User: A histidine on a strand of the target sits between charged side chains and a hydrophobic patch. What does a site like this want from a binder? The target is the phosphoenolpyruvate-dependent sugar phosphotransferase system EIIA 2 protein from Aerococcus, possibly a single domain of it.

Target sequence: MENQIDAIVPQAMILLDEEVENRDAAIHHLVSQAKEANLVNDVKQMEEAVLAREAEVSTAVGYQVAIPHGKSEAVNRPFIGFLRLKDTMLWNDSDEVKLIFLIGVPESNVDNIHLRFIAQLSKNLLNENFRAFISKESSQDKLYEFFKEIDFSVNRD

Starting 92-residue minibinder: MSLEEIIKLLAEYGLDEIFIGRFYSYSKQITNPELAIILYRWFMLLMEDGVDYAIKKMKNVGSKEDRKKILKSALDEAFDEFDEIFEAAKKN

Structure prediction before any mutation:
Amino acid sequence: MENQIDAIVPQAMILLDEEVENRDAAIHHLVSQAKEANLVNDVKQMEEAVLAREAEVSTAVGYQVAIPHGKSEAVNRPFIGFLRLKDTMLWNDSDEVKLIFLIGVPESNVDNIHLRFIAQLSKNLLNENFRAFISKESSQDKLYEFFKEIDFSVNRD
Amino acid sequence: MSLEEIIKLLAEYGLDEIFIGRFYSYSKQITNPELAIILYRWFMLLMEDGVDYAIKKMKNVGSKEDRKKILKSALDEAFDEFDEIFEAAKKN
């Protein structure tokens, strides 16, 4: 059961109320956890993809949320990791972030599945009750079930 | 890639007027300045990623017509995803 990753937001990728030093440490933490969960097979390669994308234009999207993401050969299958920080942290020169969604997509994906992930997250972030729940809920299990309700629709082929 | 850089690329393939028209249409429908900033950030995330993916697929495609098809398909996909967000935002 634990080795079956049928959820886009796996339970192992829900990290709550943690402390990190900076943006790059937050990304490293999420990618390292993805490695432990067998979603990523090379931490450095995945980190490079995510940081390169972040360097183009910041992924801070408002509501204290950032959506760092990368398409890489190091990714075994599409996933979203959720990291809630204990305290807000500077993500760039002007944005503070507390909620981080890491999106990983395999290089071999022929479509832009990560756009769908970003869109579904963005739609839900418009909802005040959604934002309150993910900011405050203390139960990893409840957050896992909550995220499973979001239709991230991925190709199972 | 900045908005200006995206528009310049699209102009090479005759796709800039469609893009600019869509962008302008969204911007005229939003009156809340705080929401407008958030929607712009989401718009840019989707457009940048879609265009960057298209650029990678266009590499080593010799036909300009085929490169245009790839770029247009990526734009259409990104706009479809953004339309979903935008319609949800109008109901808030």

Reply: That histidine is His69, and it hydrogen-bonds to binder Asp49. The binder's third helix also covers target Val61, Tyr63 and Ile118, while its fourth runs from target Asn112 to Leu126. All structures and binding effects described here are computed predictions, not laboratory measurements. Each candidate is built on the current lead and compared with it, and its substitutions carry forward only if it ranks higher.

User: What happens with R41Q and L46A in the third helix?

Reply: The candidate ranks far lower, with no reliable binding arrangement. In the starting design, binder Arg41 lies against target Val61 and forms a salt bridge with Asp95, while binder Leu46 meets target Leu115 and Ile118. Losing either the charge or the hydrophobic bulk could be responsible.

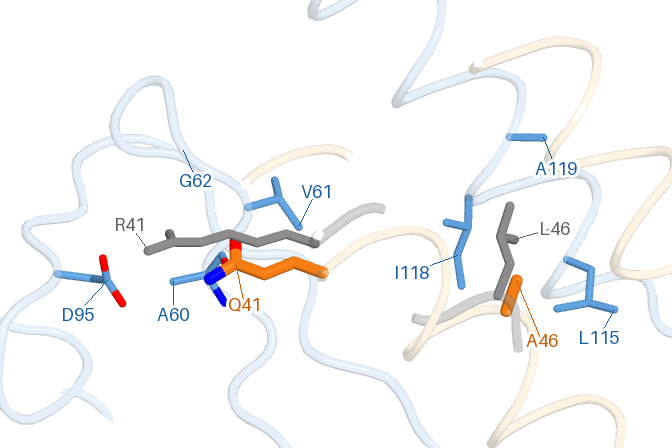
R41Q and L46A, with old side chains gray, new ones orange, and target residues, including Val61, Asp95, Leu115 and Ile118, blue. Here and below, any dashes link polar atoms that lie close in one sampled model; the description keeps to bonds found in a majority of the models.

User: And D49L with Y53D, further along that helix?

Reply: The ranking is about the same. Binder Leu49 gives up the salt bridge to target Arg53 and the hydrogen bond to His69, but rests against His69, His114 and Leu115. Binder position 53 trades target Val110 and Asn112 for a salt bridge to Lys71 and a hydrogen bond to His114. Gains may offset losses.

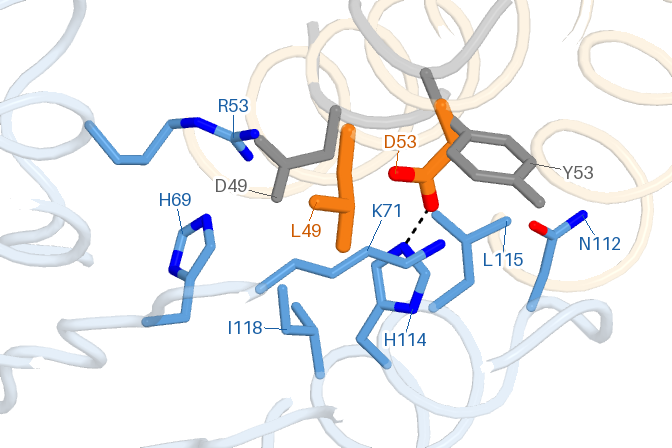
D49L and Y53D beside target Arg53, His69, Lys71 and His114.

User: How about R41F with D49E?

Reply: This pair is predicted to bind more weakly. Binder Phe41 keeps no stable target contact, and the longer Glu49 shifts from target Arg53 and His69 to bond with Lys71 and His114. The lost salt bridge to target Asp95 is a plausible cause, though the two effects cannot be separated.

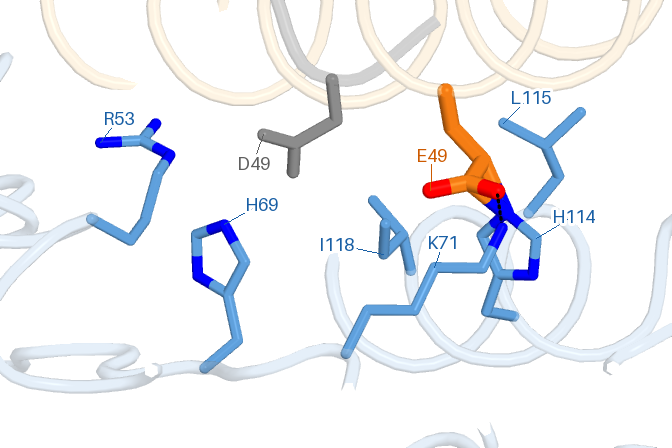
D49E among target Arg53, His69, Lys71 and His114.

User: What about L45K and K57Q, also in the third helix?

Reply: The calculation strongly disfavors them and finds no dependable pose. Binder Leu45 normally nestles against target Thr59 and Ile118, whereas binder Lys57 has no lasting contact. Forcing a charge into the packed position is the likelier problem.

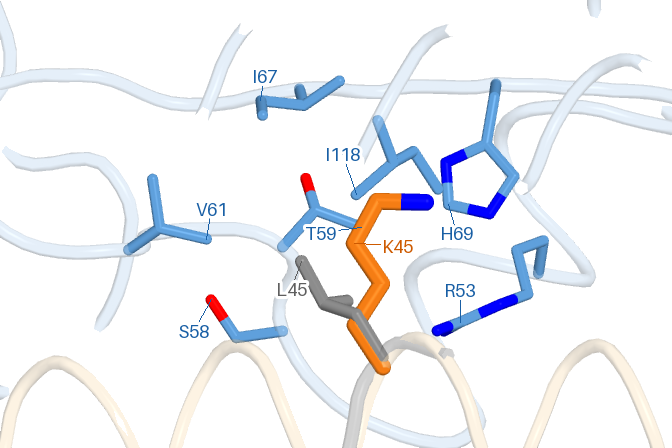
L45K, laid onto the earlier design's pose, near target Arg53, Thr59 and Ile118.

User: And K57L with A89L?

Reply: They rank lower. Binder position 57 stays out of steady contact. In the fourth helix, binder Ala89 fits against target Leu126, which the larger leucine only grazes, so this spot may suit a small side chain.

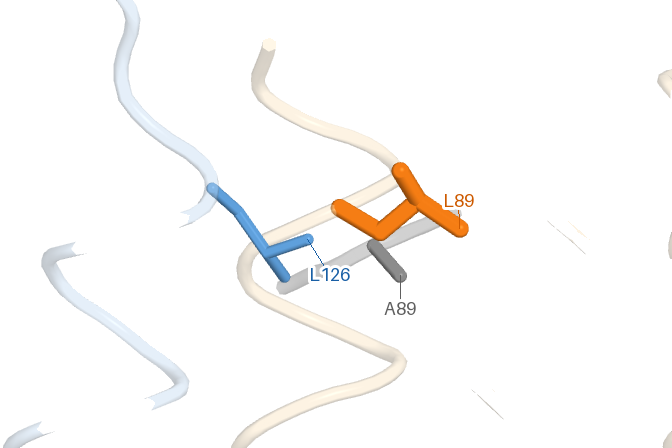
A89L beside target Leu126.

User: What do E77K and E84R do in the fourth helix?

Reply: Predicted binding is weaker. Binder position 77 loses its hydrogen bond to target Asn112. Position 84 loses a hydrogen bond to target Gln120 and a salt bridge to Lys123, and its new arginine sits near target Arg116. Repulsion from this positive stretch probably contributes.

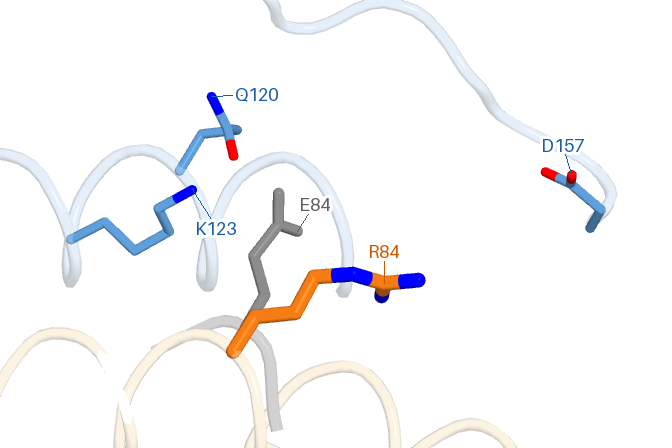
E84R with target Gln120, Lys123 and Asp157.

User: And M1L with E77R?

Reply: The ranking hardly moves. The binder's first residue, in a loop, only brushes target Val57 either way. Binder Arg77 hydrogen-bonds to the backbone of target Asp111 instead of to Asn112. A positive charge seems tolerable here, which points toward E84R in the previous candidate.

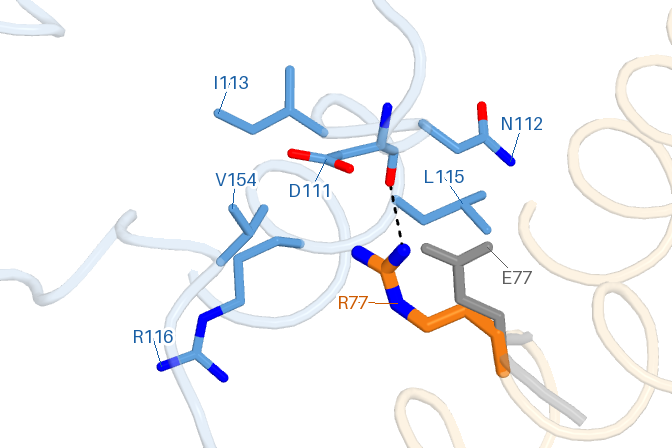
E77R near target Asp111, Asn112 and Arg116.

User: What about E48S alone, in the third helix?

Reply: It is favored by the calculation and becomes the current lead. Binder Glu48 forms a salt bridge with target Arg53 and leans on Val57, while serine merely skims Val57. These contacts do not explain the gain, but they show that a modelled salt bridge is not always worth keeping.

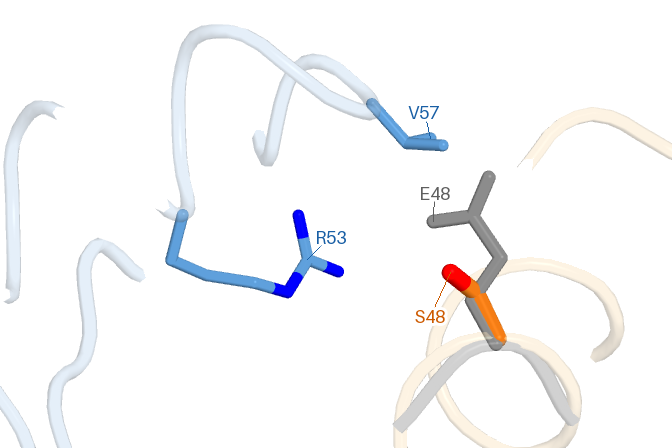
E48S beside target Arg53 and Val57.

User: How do E77F and E81L fare?

Reply: The candidate is predicted to bind more tightly, so both join Ser48 in the current lead. Binder Glu77 makes only glancing contact in the preceding lead, whereas Phe77 lies against target Leu115 and Arg116. Binder Leu81 keeps contact with target Leu115 and Ala119, although binder positions 81 and 84 both lose salt bridges to target Arg116. Covering this helix face with nonpolar side chains appears to outweigh the charge pairing, with neither substitution isolated.

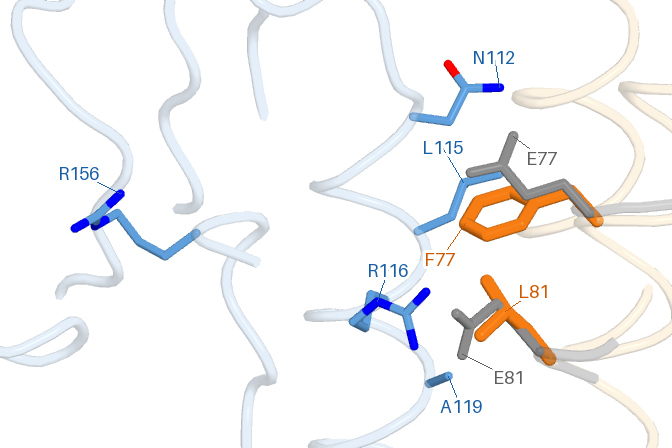
E77F and E81L with target Leu115, Arg116 and Ala119.

User: And S2N, in the binder's opening loop?

Reply: Predicted binding is essentially unchanged. Neither side chain holds a target contact, and new packing between binder Tyr53 and target Val110 brings no evident benefit.

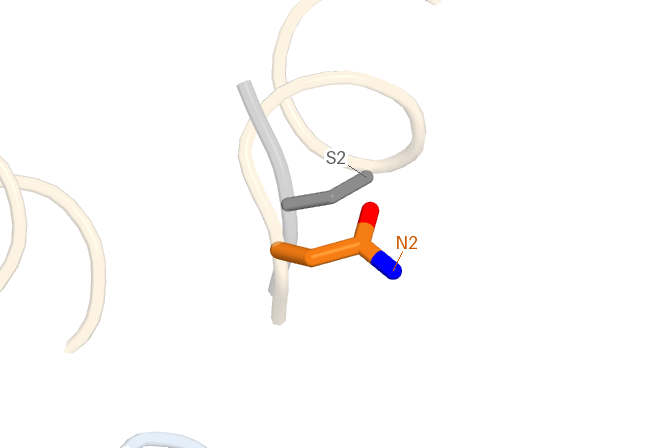
S2N, with no target residue close enough to draw.

User: What about I37D and W42M in the third helix?

Reply: They rank far higher, and both enter the current lead. Binder position 37 has no steady target contact before or after. Binder Met42 keeps the tryptophan's contacts with target Val61, Ser122 and Leu126 but drops Tyr63 and Leu125, and binder Leu39 now reaches target Leu126. A slimmer, flexible side chain may let the helix settle better, though I37D could contribute indirectly.

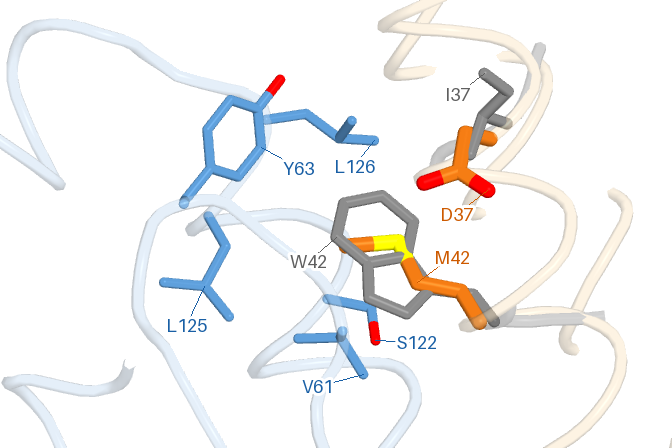
W42M and I37D with target Val61, Tyr63, Ser122, Leu125 and Leu126.

User: And L45N with N92Q?

Reply: The calculation has no clear preference. Binder Asn45 exchanges packing against target Thr59, Val61 and Ile118 for hydrogen bonds to Arg53 and the Ser58 backbone. These may compensate, letting a neutral polar residue fit where lysine seems not to. At the binder's tail, Gln92 leaves target Asn127 and hydrogen-bonds to the Leu126 backbone.

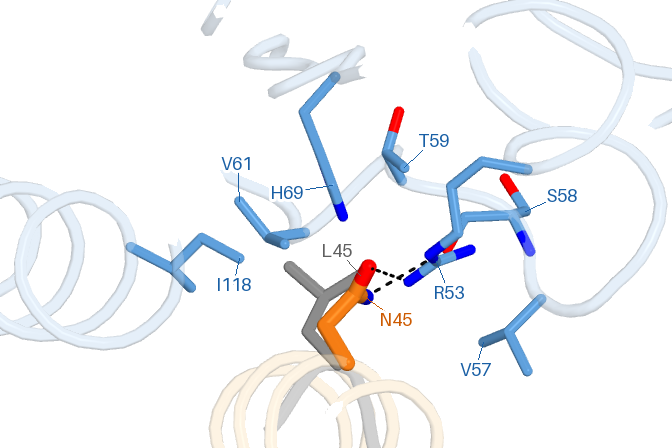
L45N among target Arg53, Ser58, Thr59, Val61 and Ile118.

User: What does G50A do in the third helix?

Reply: It ranks level with the current lead. Binder Gly50 lightly touches target Asn112 and Leu115, and alanine just grazes Leu115, so the added methyl group apparently buries little.

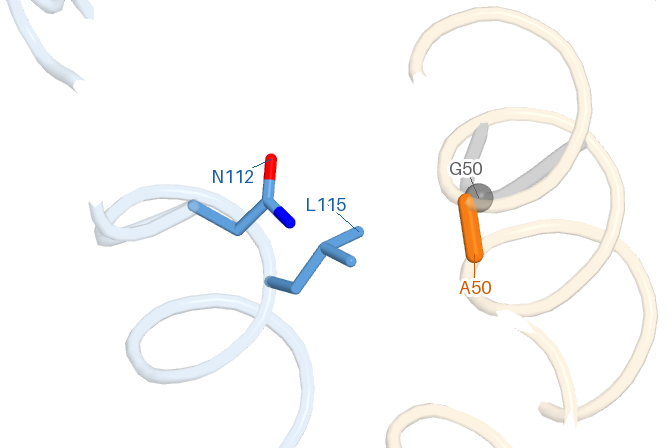
G50A near target Asn112 and Leu115.

User: And S2N together with N92Q?

Reply: Predicted binding stays about the same. Binder Asn2 brushes target Val57, while binder Gln92 loses the hydrogen bond to target Asn127 and scarcely meets Leu126. Binder Ala88 also slips off target Lys123. The chain ends seem to matter little.

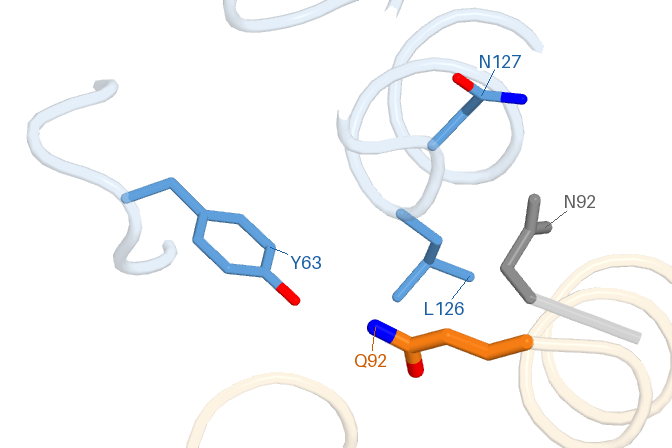
N92Q with target Tyr63, Leu126 and Asn127.

User: How about L35D and R41Y in the third helix?

Reply: This candidate is predicted to bind far more weakly. Binder Tyr41 still meets target Val61 but lacks the arginine's salt bridge to Asp95 and hydrogen bond to the Ala60 backbone. Binder Asp35 puts a charge near target Tyr63. Binder Leu39 also loses target Leu126, and binder Met42 and Leu45 lose target Val61, so either substitution may unsettle the wider hydrophobic patch.

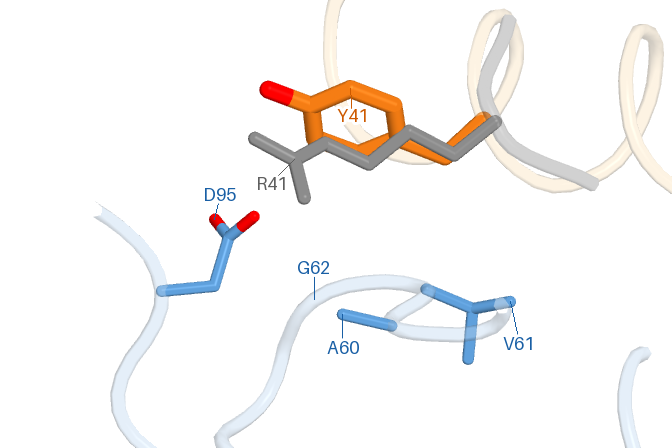
R41Y beside target Ala60, Val61, Gly62 and Asp95.

User: What about S2N with L45N?

Reply: There is little change in rank. Binder Asn45 again hydrogen-bonds to target Arg53 and the Ser58 backbone. Binder Asn2 skims target Glu56 and Val57, and binder Met44 gains contact with that valine. Once more, hydrogen bonds seem able to stand in for the leucine's packing.

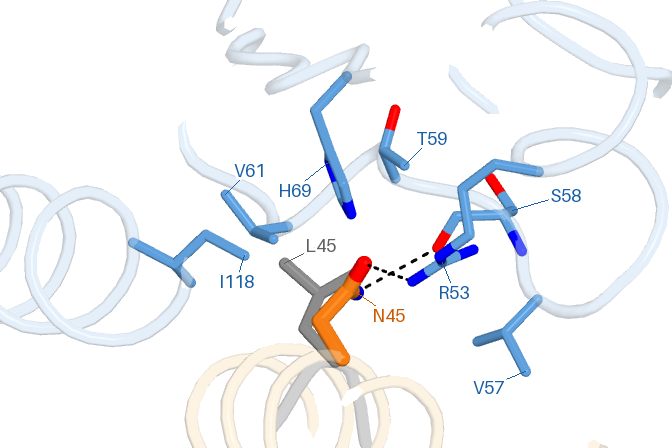
L45N with target Arg53, Val57, Ser58 and Thr59.

User: And R41S with L81H?

Reply: The pair is disfavored by the calculation. Binder Ser41 retains target Val61 but loses the bonds to Ala60 and Asp95. Binder His81 moves from target Leu115 to Arg116 while keeping Ala119, and binder Glu84 swaps its salt bridge with target Lys123 for a hydrogen bond to Gln120. Lost charge pairing and poorer nonpolar cover could both contribute.

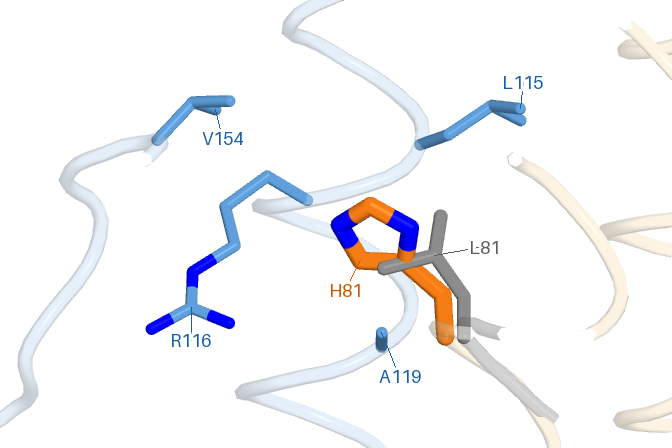
L81H near target Leu115, Arg116 and Ala119.

User: Which design ranks highest overall?

Reply: The one carrying I37D, W42M, E48S, E77F and E81L. It ranks far higher than the start, and its interface is predicted with confidence.

Final sequence: MSLEEIIKLLAEYGLDEIFIGRFYSYSKQITNPELADILYRMFMLLMSDGVDYAIKKMKNVGSKEDRKKILKSALDFAFDLFDEIFEAAKKN

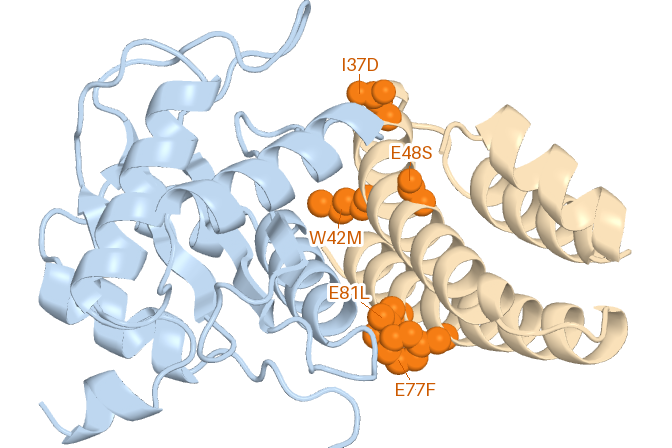
The whole final complex, with the target pale blue, the binder pale orange, and side chains that differ from the start as orange spheres.

User: So what does this target want from a binder?

Reply: The predictions favor a hydrophobic face across two helices, edged with polar partners. On the third helix, binder Ile38, Leu39, Met42, Leu45 and Leu46 cover target Val61, Tyr63, Leu115, Ile118 and Leu126. Methionine is favored over tryptophan at binder position 42, at least alongside Asp37, and serine over glutamate at 48. On the fourth helix, nonpolar Phe77 and Leu81 are favored as a pair against target Leu115, while binder Ile85 and the small Ala89 continue the packing toward target Leu126.

Among polar contacts, the predictions favor keeping binder Arg41 opposite target Asp95 and binder Glu84 opposite target Lys123. Every candidate replacing either ranks lower, although each also carries another substitution. Binder Asp49 engages target Arg53 and His69, yet leucine is tolerated there together with Y53D. Binder position 45 accepts leucine or asparagine, and the chain ends appear forgiving.

The substitutions to avoid, all inferred from pairs, are those that remove the binder's Arg41, put a positive charge at 45 or 84, place aspartate at 35 or histidine at 81, shrink Leu46, or enlarge Ala89.